Nanobody mutants against a putative pterin-4-alpha-carbinolamine dehydratase

Target, a putative bacterial pterin-4-alpha-carbinolamine dehydratase: MSNTPEGWQQRDNALHREFDFADFSAAFAFMTRVAMLAERHGHHPDWSNSWNRVRISLCSHDAGGVVTQRDIDLAHDISALLDAAS

Starting nanobody, numbered sequentially along the chain: QVQLQESGGGLVQAGGSLRLSCAASGTLSGLYIMGWYRQAPGKEREFVATIADAALTDYADSVKGRFTISRDNAKNTVYLQMNSLKPEDTAVYYCAVTLLNFWRFSESKKYWGQGTQVTVSS

In silico complex, binder last:
């Protein structure tokens, strides 16, 4: 049993999740909020965006490219952004 | 290349107020986040507040309700209004700007100011 946050997949020593939004504006707003979380955590994701889709991966490069608790904590806060939108 | 200039620091009595300003110059285009951080003697630099636009802000729990971040886009300037100051707020306050890379977050660029001293006397 891994401590993988709900909605995320752990593979290749990283946490991964894909997010789909209604349009680019919604995806853009989400990415902006993720960036603000990264500043709060002092821990930065990797991401890509295509129109309404955002892909995020989290690993700790300074720990040798593995998942740490910092990745898990950030993943939880990122997922919480979706809950706040409801 | 972005250059940041903080101002507004100084000595103030507990319960008082200060307003910090940070003027950004150079190339600021696309999406960017401006923010304030602080470092007390013997401690690590800590997050204080960030702003992406006038309505999208975030604050450290220790300053929420007392500090307000705002920005003037015409002047590329971010402000930190600090009310109800406490001795624990004593620190060097740093302005920062993060230029976001939509393609890869790790290619975003972060720039720091030189810092401005805030001292709150009891």
């Amino acid at each position: 049993m891994s401590n993988t946050p709900e909605g995320w997949q752990q593979r290749d020593n990283a946490l991964h999740r894909e997010f789909d939004f209604a349009d680019f504006s919604a995806a853009f707003a989400f990415m902006t909020r993720v960036a603000m979380l990264a500043e709060r955590h002092g821990h930065h994701p990797d991401w890509s965006n295509s129109w309404n889709r955002v892909r995020i991966s989290l690993c700790s490069h300074d720990a040798g490219g593995v998942v740490t608790q910092r990745d898990i904590d950030l993943a939880h806060d990122i997922s919480a952004l979706l809950d706040a939108a409801s | 290349q972005v250059q940041l200039q903080e101002s507004g620091g100084g000595l103030v009595q507990a319960g008082g107020s200060l307003r910090l300003s940070c003027a950004a110059s150079g190339t600021l285009s696309g999406l960017y986040i401006m923010g304030w951080y602080r470092q007390a003697p013997g401690k690590e630099r800590e997050f204080v507040a960030t702003i992406a636009d006038a309505a999208l802000t975030d604050y450290a729990d220790s300053v929420k309700g007392r500090f307000t971040i705002s920005r003037d886009n015409a002047k590329n300037t971010v402000y930190l209004q600090m009310n109800s100051l406490k001795p624990e707020d004593t620190a060097v306050y740093y302005c920062a700007v993060t230029l976001l890379n939509f393609w890869r977050f790790s290619e975003s660029k972060k720039y720091w100011g030189q810092g401005t001293q805030v001292t709150v006397s009891s």

None of these nanobodies was made or assayed, so every structure and binding outcome below is a computed prediction.

(1) Leucine in place of Ala52 (CDR2), with alanine in place of Trp103 (CDR3), gave a better predicted binder than the starting nanobody. Ala52 had rested against target Met36, whereas leucine reached Thr32 on the same helix. Binder position 103 only grazed the target before and after. Neighboring contacts also shifted, and neither mutation could be credited alone. Both were carried into the working design.

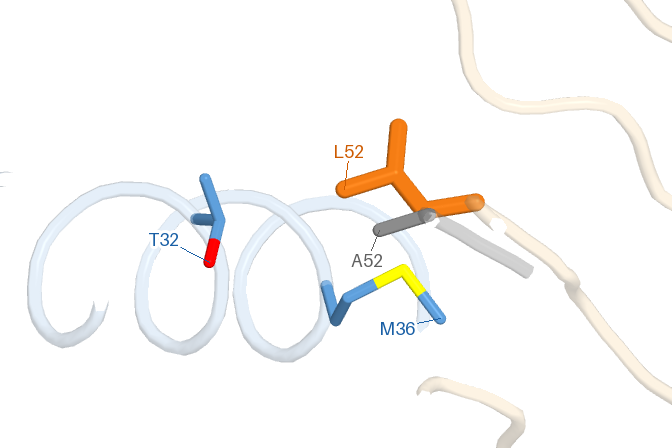
Leucine in place of Ala52 near target Thr32 and Met36, with the old side chain gray, the new one orange and target residues blue. In every panel, a dashed line is a polar contact in that particular model; the discussion ignores those that don't recur across predictions.

(2) With glutamate in place of both Thr98 and Phe105 in CDR3, the mutant was a far poorer predicted binder than the working design and could not be placed reliably on the target. Thr98 had hydrogen-bonded to target Glu39, and Phe105 had covered target Ala35, Ala38, His44, Pro45 and Trp47. Negative charges probably suited neither the acidic partner nor this largely nonpolar patch.

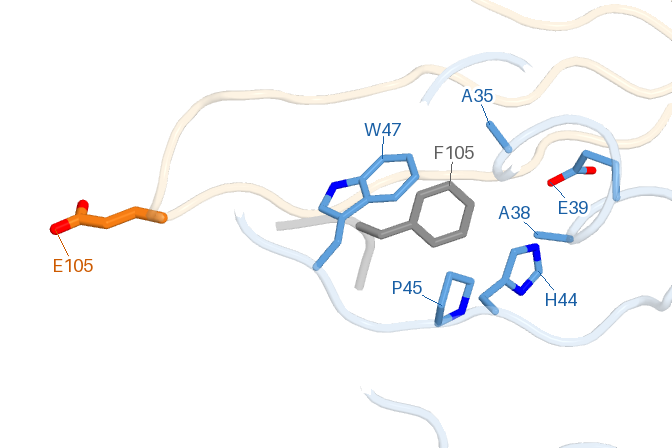
Glutamate in place of Phe105, laid onto the earlier design's pose, with target Ala35, Ala38, Glu39, His44, Pro45 and Trp47.

(3) Arginine in place of Asp58 (CDR2) and isoleucine in place of Phe105 produced a far poorer predicted binder, again with no dependable bound arrangement. Asp58 had formed a salt bridge with target Arg40, which another arginine might repel. Isoleucine, branched close to the backbone, may also have fitted the nonpolar patch badly.

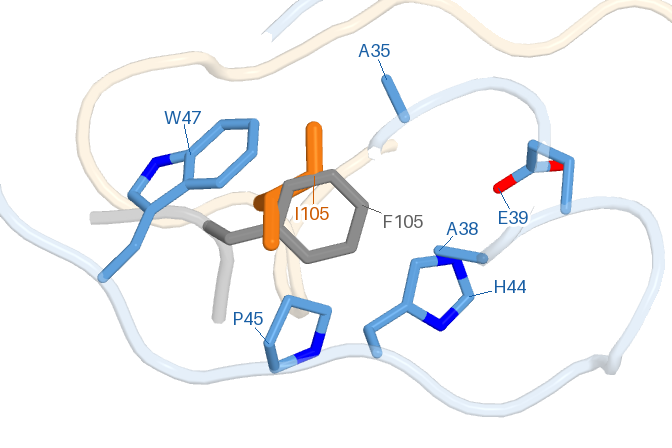
Isoleucine in place of Phe105, with target Ala35, Ala38, Glu39, His44, Pro45 and Trp47.

(4) The mutant with phenylalanine in place of Ile51 (CDR2) and serine in place of Asp58 was a poorer predicted binder. Position 51 remained at the fringe of target Met36. Serine hydrogen-bonded to target Arg40, and binder Asp61 took over the salt bridge. With that charge pairing replaced, the contacts did not clearly explain the decline.

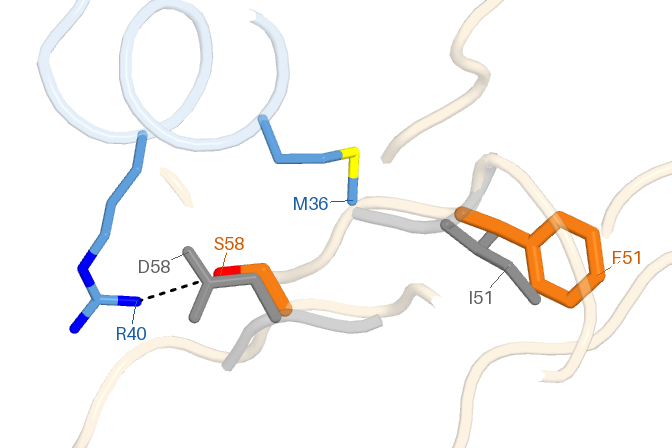
Serine in place of Asp58 and phenylalanine in place of Ile51, with target Met36 and Arg40.

(5) Leucine in place of Ser106 and asparagine in place of Lys110, both in CDR3, made a poorer predicted binder. Serine had only brushed target Pro45, while leucine lay against His44, Pro45 and Asp46. Asparagine, however, gave up the salt bridge from Lys110 to target Glu39, a loss that may have outweighed the added packing.

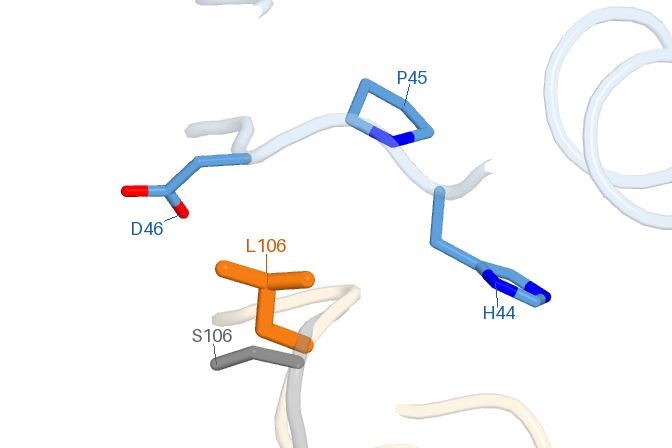
Leucine in place of Ser106, with target His44, Pro45 and Asp46.

(6) A better predicted binder resulted from methionine in place of Phe102 (CDR3) and leucine in place of Phe105. Methionine kept the packing on target Phe28, Met31 and Trp47 and the backbone hydrogen bond to Trp47, but left Thr32. Leucine retained target Ala35, Pro45 and Trp47 while drawing back from Ala38 and His44. Elsewhere, binder Asp58 packed against target Arg40, and binder Tyr37 lost its hydrogen bond to target Glu39. The more flexible side chains may have fitted better despite touching less. Both mutations joined the working design.

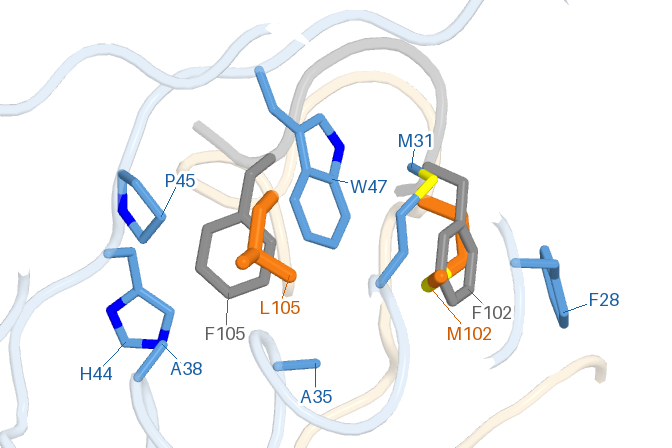
Leucine in place of Phe105 and methionine in place of Phe102, with target Phe28, Met31, Ala35, Ala38, His44, Pro45 and Trp47.

(7) Phenylalanine in place of both Leu52 and Leu105 yielded a poorer predicted binder than the updated working design. Position 52 still met target Thr32, and the ring at 105 regained target Ala38 and His44. Broader contact thus did not ensure a gain, though it was unclear which ring was responsible.

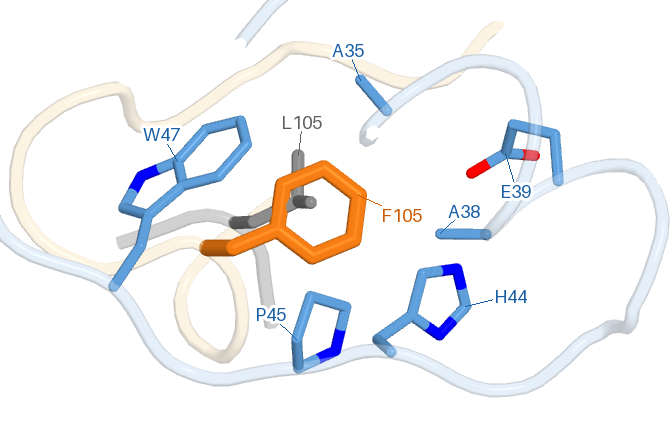
Phenylalanine in place of Leu105, with target Ala35, Ala38, Glu39, His44, Pro45 and Trp47.

(8) Asparagine in place of Asp58 left predicted binding essentially unchanged. The salt bridge and packing with target Arg40 gave way to glancing contact with Met36, Leu37 and Arg40. The charge at 58 therefore appeared dispensable when a similarly shaped polar residue stood in. The working design kept aspartate.

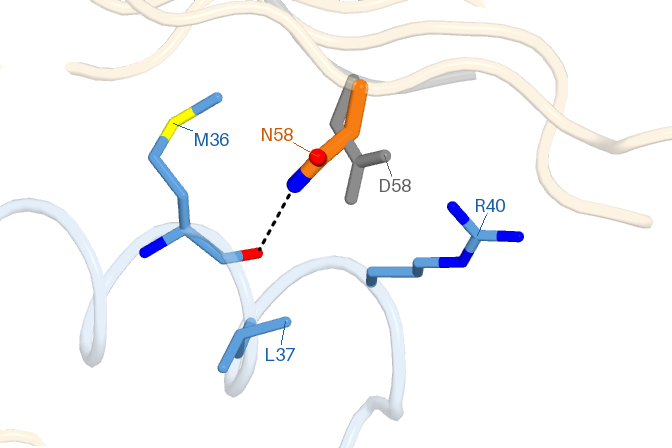
Asparagine in place of Asp58, with target Met36, Leu37 and Arg40.

(9) Combining tryptophan in place of Leu105 with serine in place of Lys110 gave a far poorer predicted binder. Tryptophan extended the contact to target Ala38 and His44, as phenylalanine had, while serine made no lasting contact where lysine had paired with target Glu39. Excess bulk, the missing salt bridge or both could have been the cause.

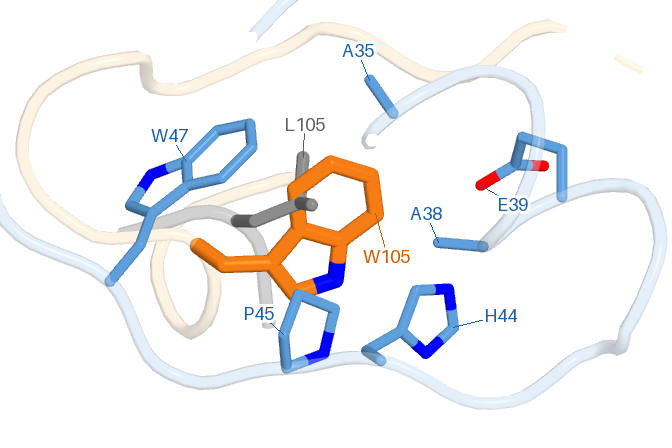
Tryptophan in place of Leu105, with target Ala35, Ala38, Glu39, His44, Pro45 and Trp47.

(10) With valine in place of Ile51, the mutant was neither a better nor a poorer predicted binder. Both side chains merely skimmed target Met36, so removing one carbon probably mattered little. Isoleucine was retained.

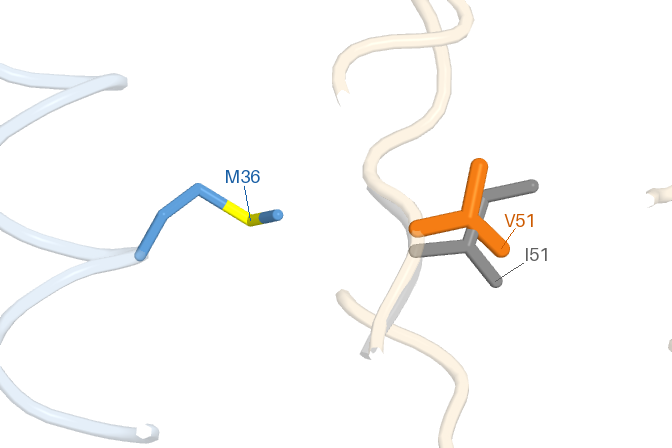
Valine in place of Ile51, with target Met36.

(11) Serine in place of Met102, together with asparagine in place of Ser106, made a far poorer predicted binder. Ser102 preserved the backbone hydrogen bond to target Trp47 but lost the side-chain packing on Phe28, Met31 and Trp47. Asn106 settled against target His44, Pro45 and Asp46 and formed a backbone-to-backbone hydrogen bond with Pro45. These additions apparently could not compensate for uncovering the hydrophobic cluster.

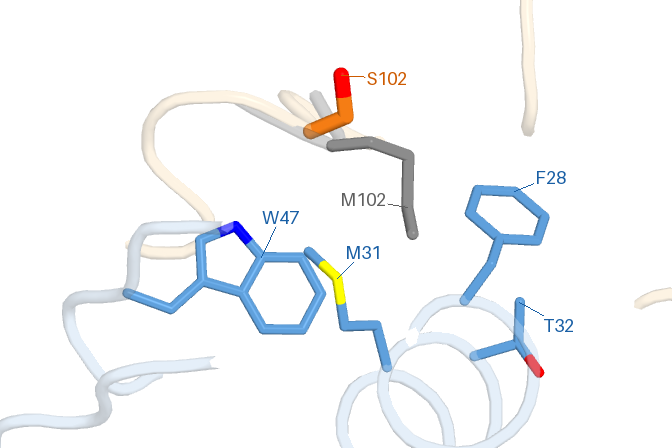
Serine in place of Met102, with target Phe28, Met31, Thr32 and Trp47.

(12) The mutant carrying only arginine in place of Ser106 was a better predicted binder. Serine had made slight contact with target His44, Pro45 and Asp46. Arginine packed against target His44 and His61, hydrogen-bonded to His61 and formed a salt bridge with Asp46. Its length and positive charge plausibly let it engage polar groups that serine could not. This mutant became the working design.

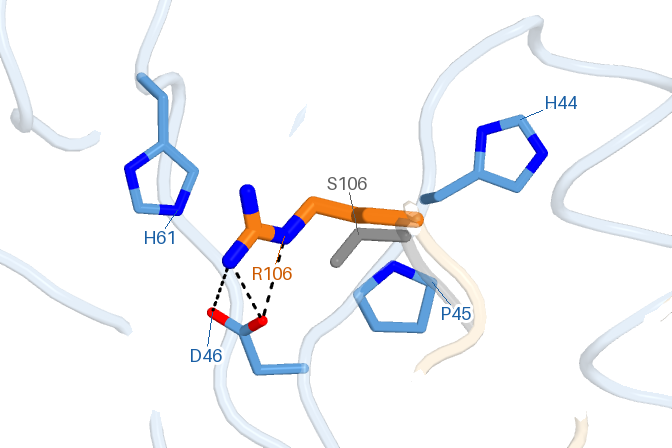
Arginine in place of Ser106, with target His44, Pro45, Asp46 and His61.

(13) Phenylalanine in place of Leu56 (CDR2) gave a poorer predicted binder. Leucine had lain across target Thr32, Arg33 and Met36, and the ring kept the first two but lost Met36. The flat, rigid side chain probably followed the helix surface less closely.

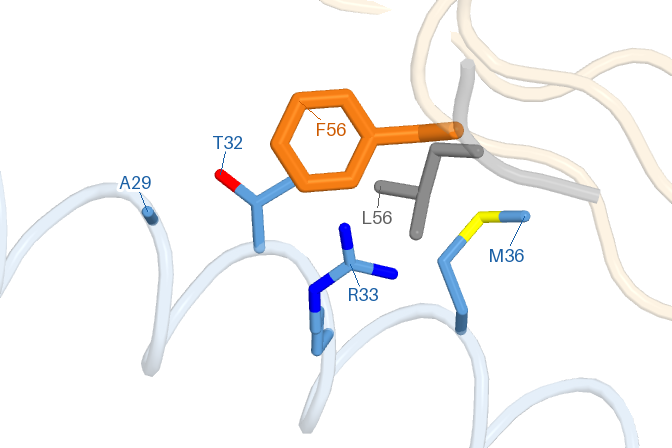
Phenylalanine in place of Leu56, with target Ala29, Thr32, Arg33 and Met36.

(14) Tyrosine in place of Asp58 and proline in place of Arg106 led to a far poorer predicted binder. Tyrosine packed on target Met36, Leu37 and Arg40 without a salt bridge, and neighboring binder Tyr59 lost its backbone hydrogen bond to Arg40. Proline touched target His44 and Pro45 but surrendered the bonds to Asp46 and His61. Losing arginine likely contributed, and the bulk of tyrosine or rigidity of proline may have added to the cost.

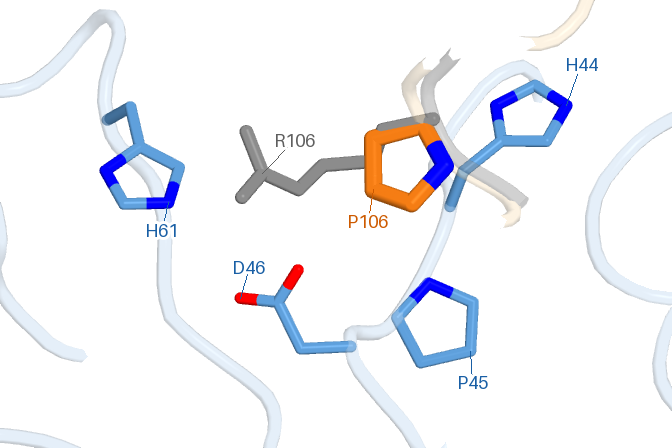
Proline in place of Arg106, with target His44, Pro45, Asp46 and His61.

(15) A mutant with glutamate in place of Ile33 (CDR1) and phenylalanine in place of Leu52 was a far poorer predicted binder. Isoleucine had covered target Ala35, Met36 and Glu39, whereas glutamate lost Ala35 and set a like charge beside Glu39. Phe52 added target Met36 to its contact with Thr32. Repulsion was a plausible cause, although Phe52 had also been present in mutant 7.

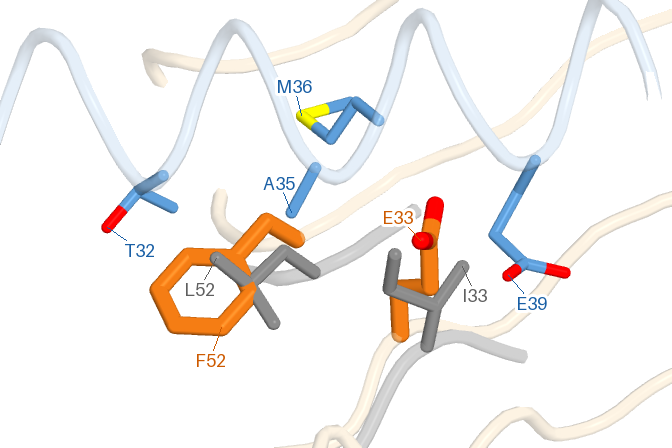
Glutamate in place of Ile33 and phenylalanine in place of Leu52, with target Thr32, Ala35, Met36 and Glu39.

(16) Phenylalanine in place of Leu100 (CDR3), with serine in place of Arg106, produced a far poorer predicted binder. Serine only grazed target His44, undoing the interactions gained in mutant 12. Phe100 reached target Glu39 as well as Ala35, but binder Leu31 lost target Phe28, and binder Ile33 lost target Ala35 and Met36. The larger ring may have displaced CDR1.

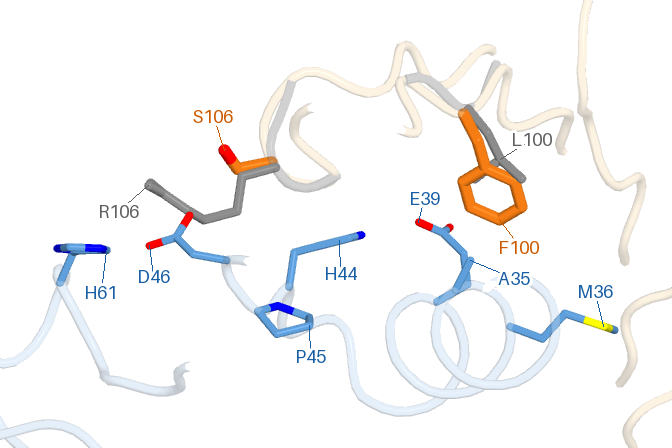
Serine in place of Arg106 and phenylalanine in place of Leu100, with target Ala35, Met36, Glu39, His44, Pro45, Asp46 and His61.

Mutant 12 was the best design overall, a far better predicted binder than the starting nanobody, with a confidently modelled interface. It carried the mutations to Leu52, Met102, Ala103, Leu105 and Arg106.

Final sequence: QVQLQESGGGLVQAGGSLRLSCAASGTLSGLYIMGWYRQAPGKEREFVATILDAALTDYADSVKGRFTISRDNAKNTVYLQMNSLKPEDTAVYYCAVTLLNMARLRESKKYWGQGTQVTVSS

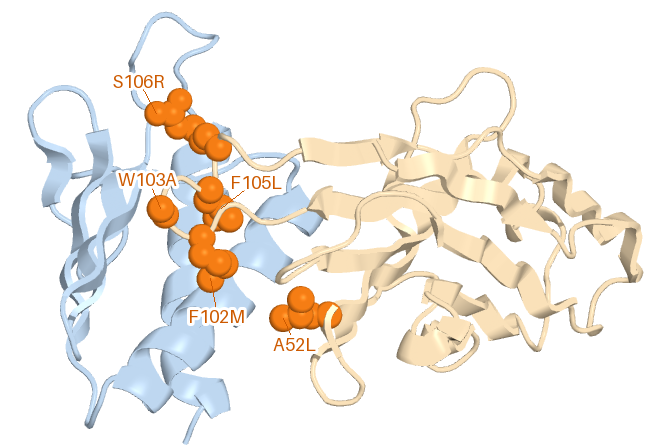
The final complex, with the target pale blue, the binder pale orange and side chains that differ from the start as orange spheres.

The predictions favored medium-sized nonpolar side chains over the target's hydrophobic surface. Binder Met102 covered target Phe28, Met31 and Trp47, while binder Leu105 covered target Ala35, His44, Pro45 and Trp47. Binder Ile33, Leu52, Leu56 and Leu100 lined the target helix from Thr32 to Glu39. Around this core, the favored design answered the target's acids with bases, pairing binder Arg106 with Asp46 and binder Lys110 with Glu39, which also hydrogen-bonded to binder Thr98. Opposite target Arg40, either aspartate or asparagine served at binder position 58.

The predictions disfavored phenylalanine at binder position 56. On the weaker evidence of paired mutations, they also argued against aromatic rings at 52, 100 and 105, acids facing target Glu39 or the nonpolar patch, a small polar residue at 102, and removal of the positive charge at 106 or 110.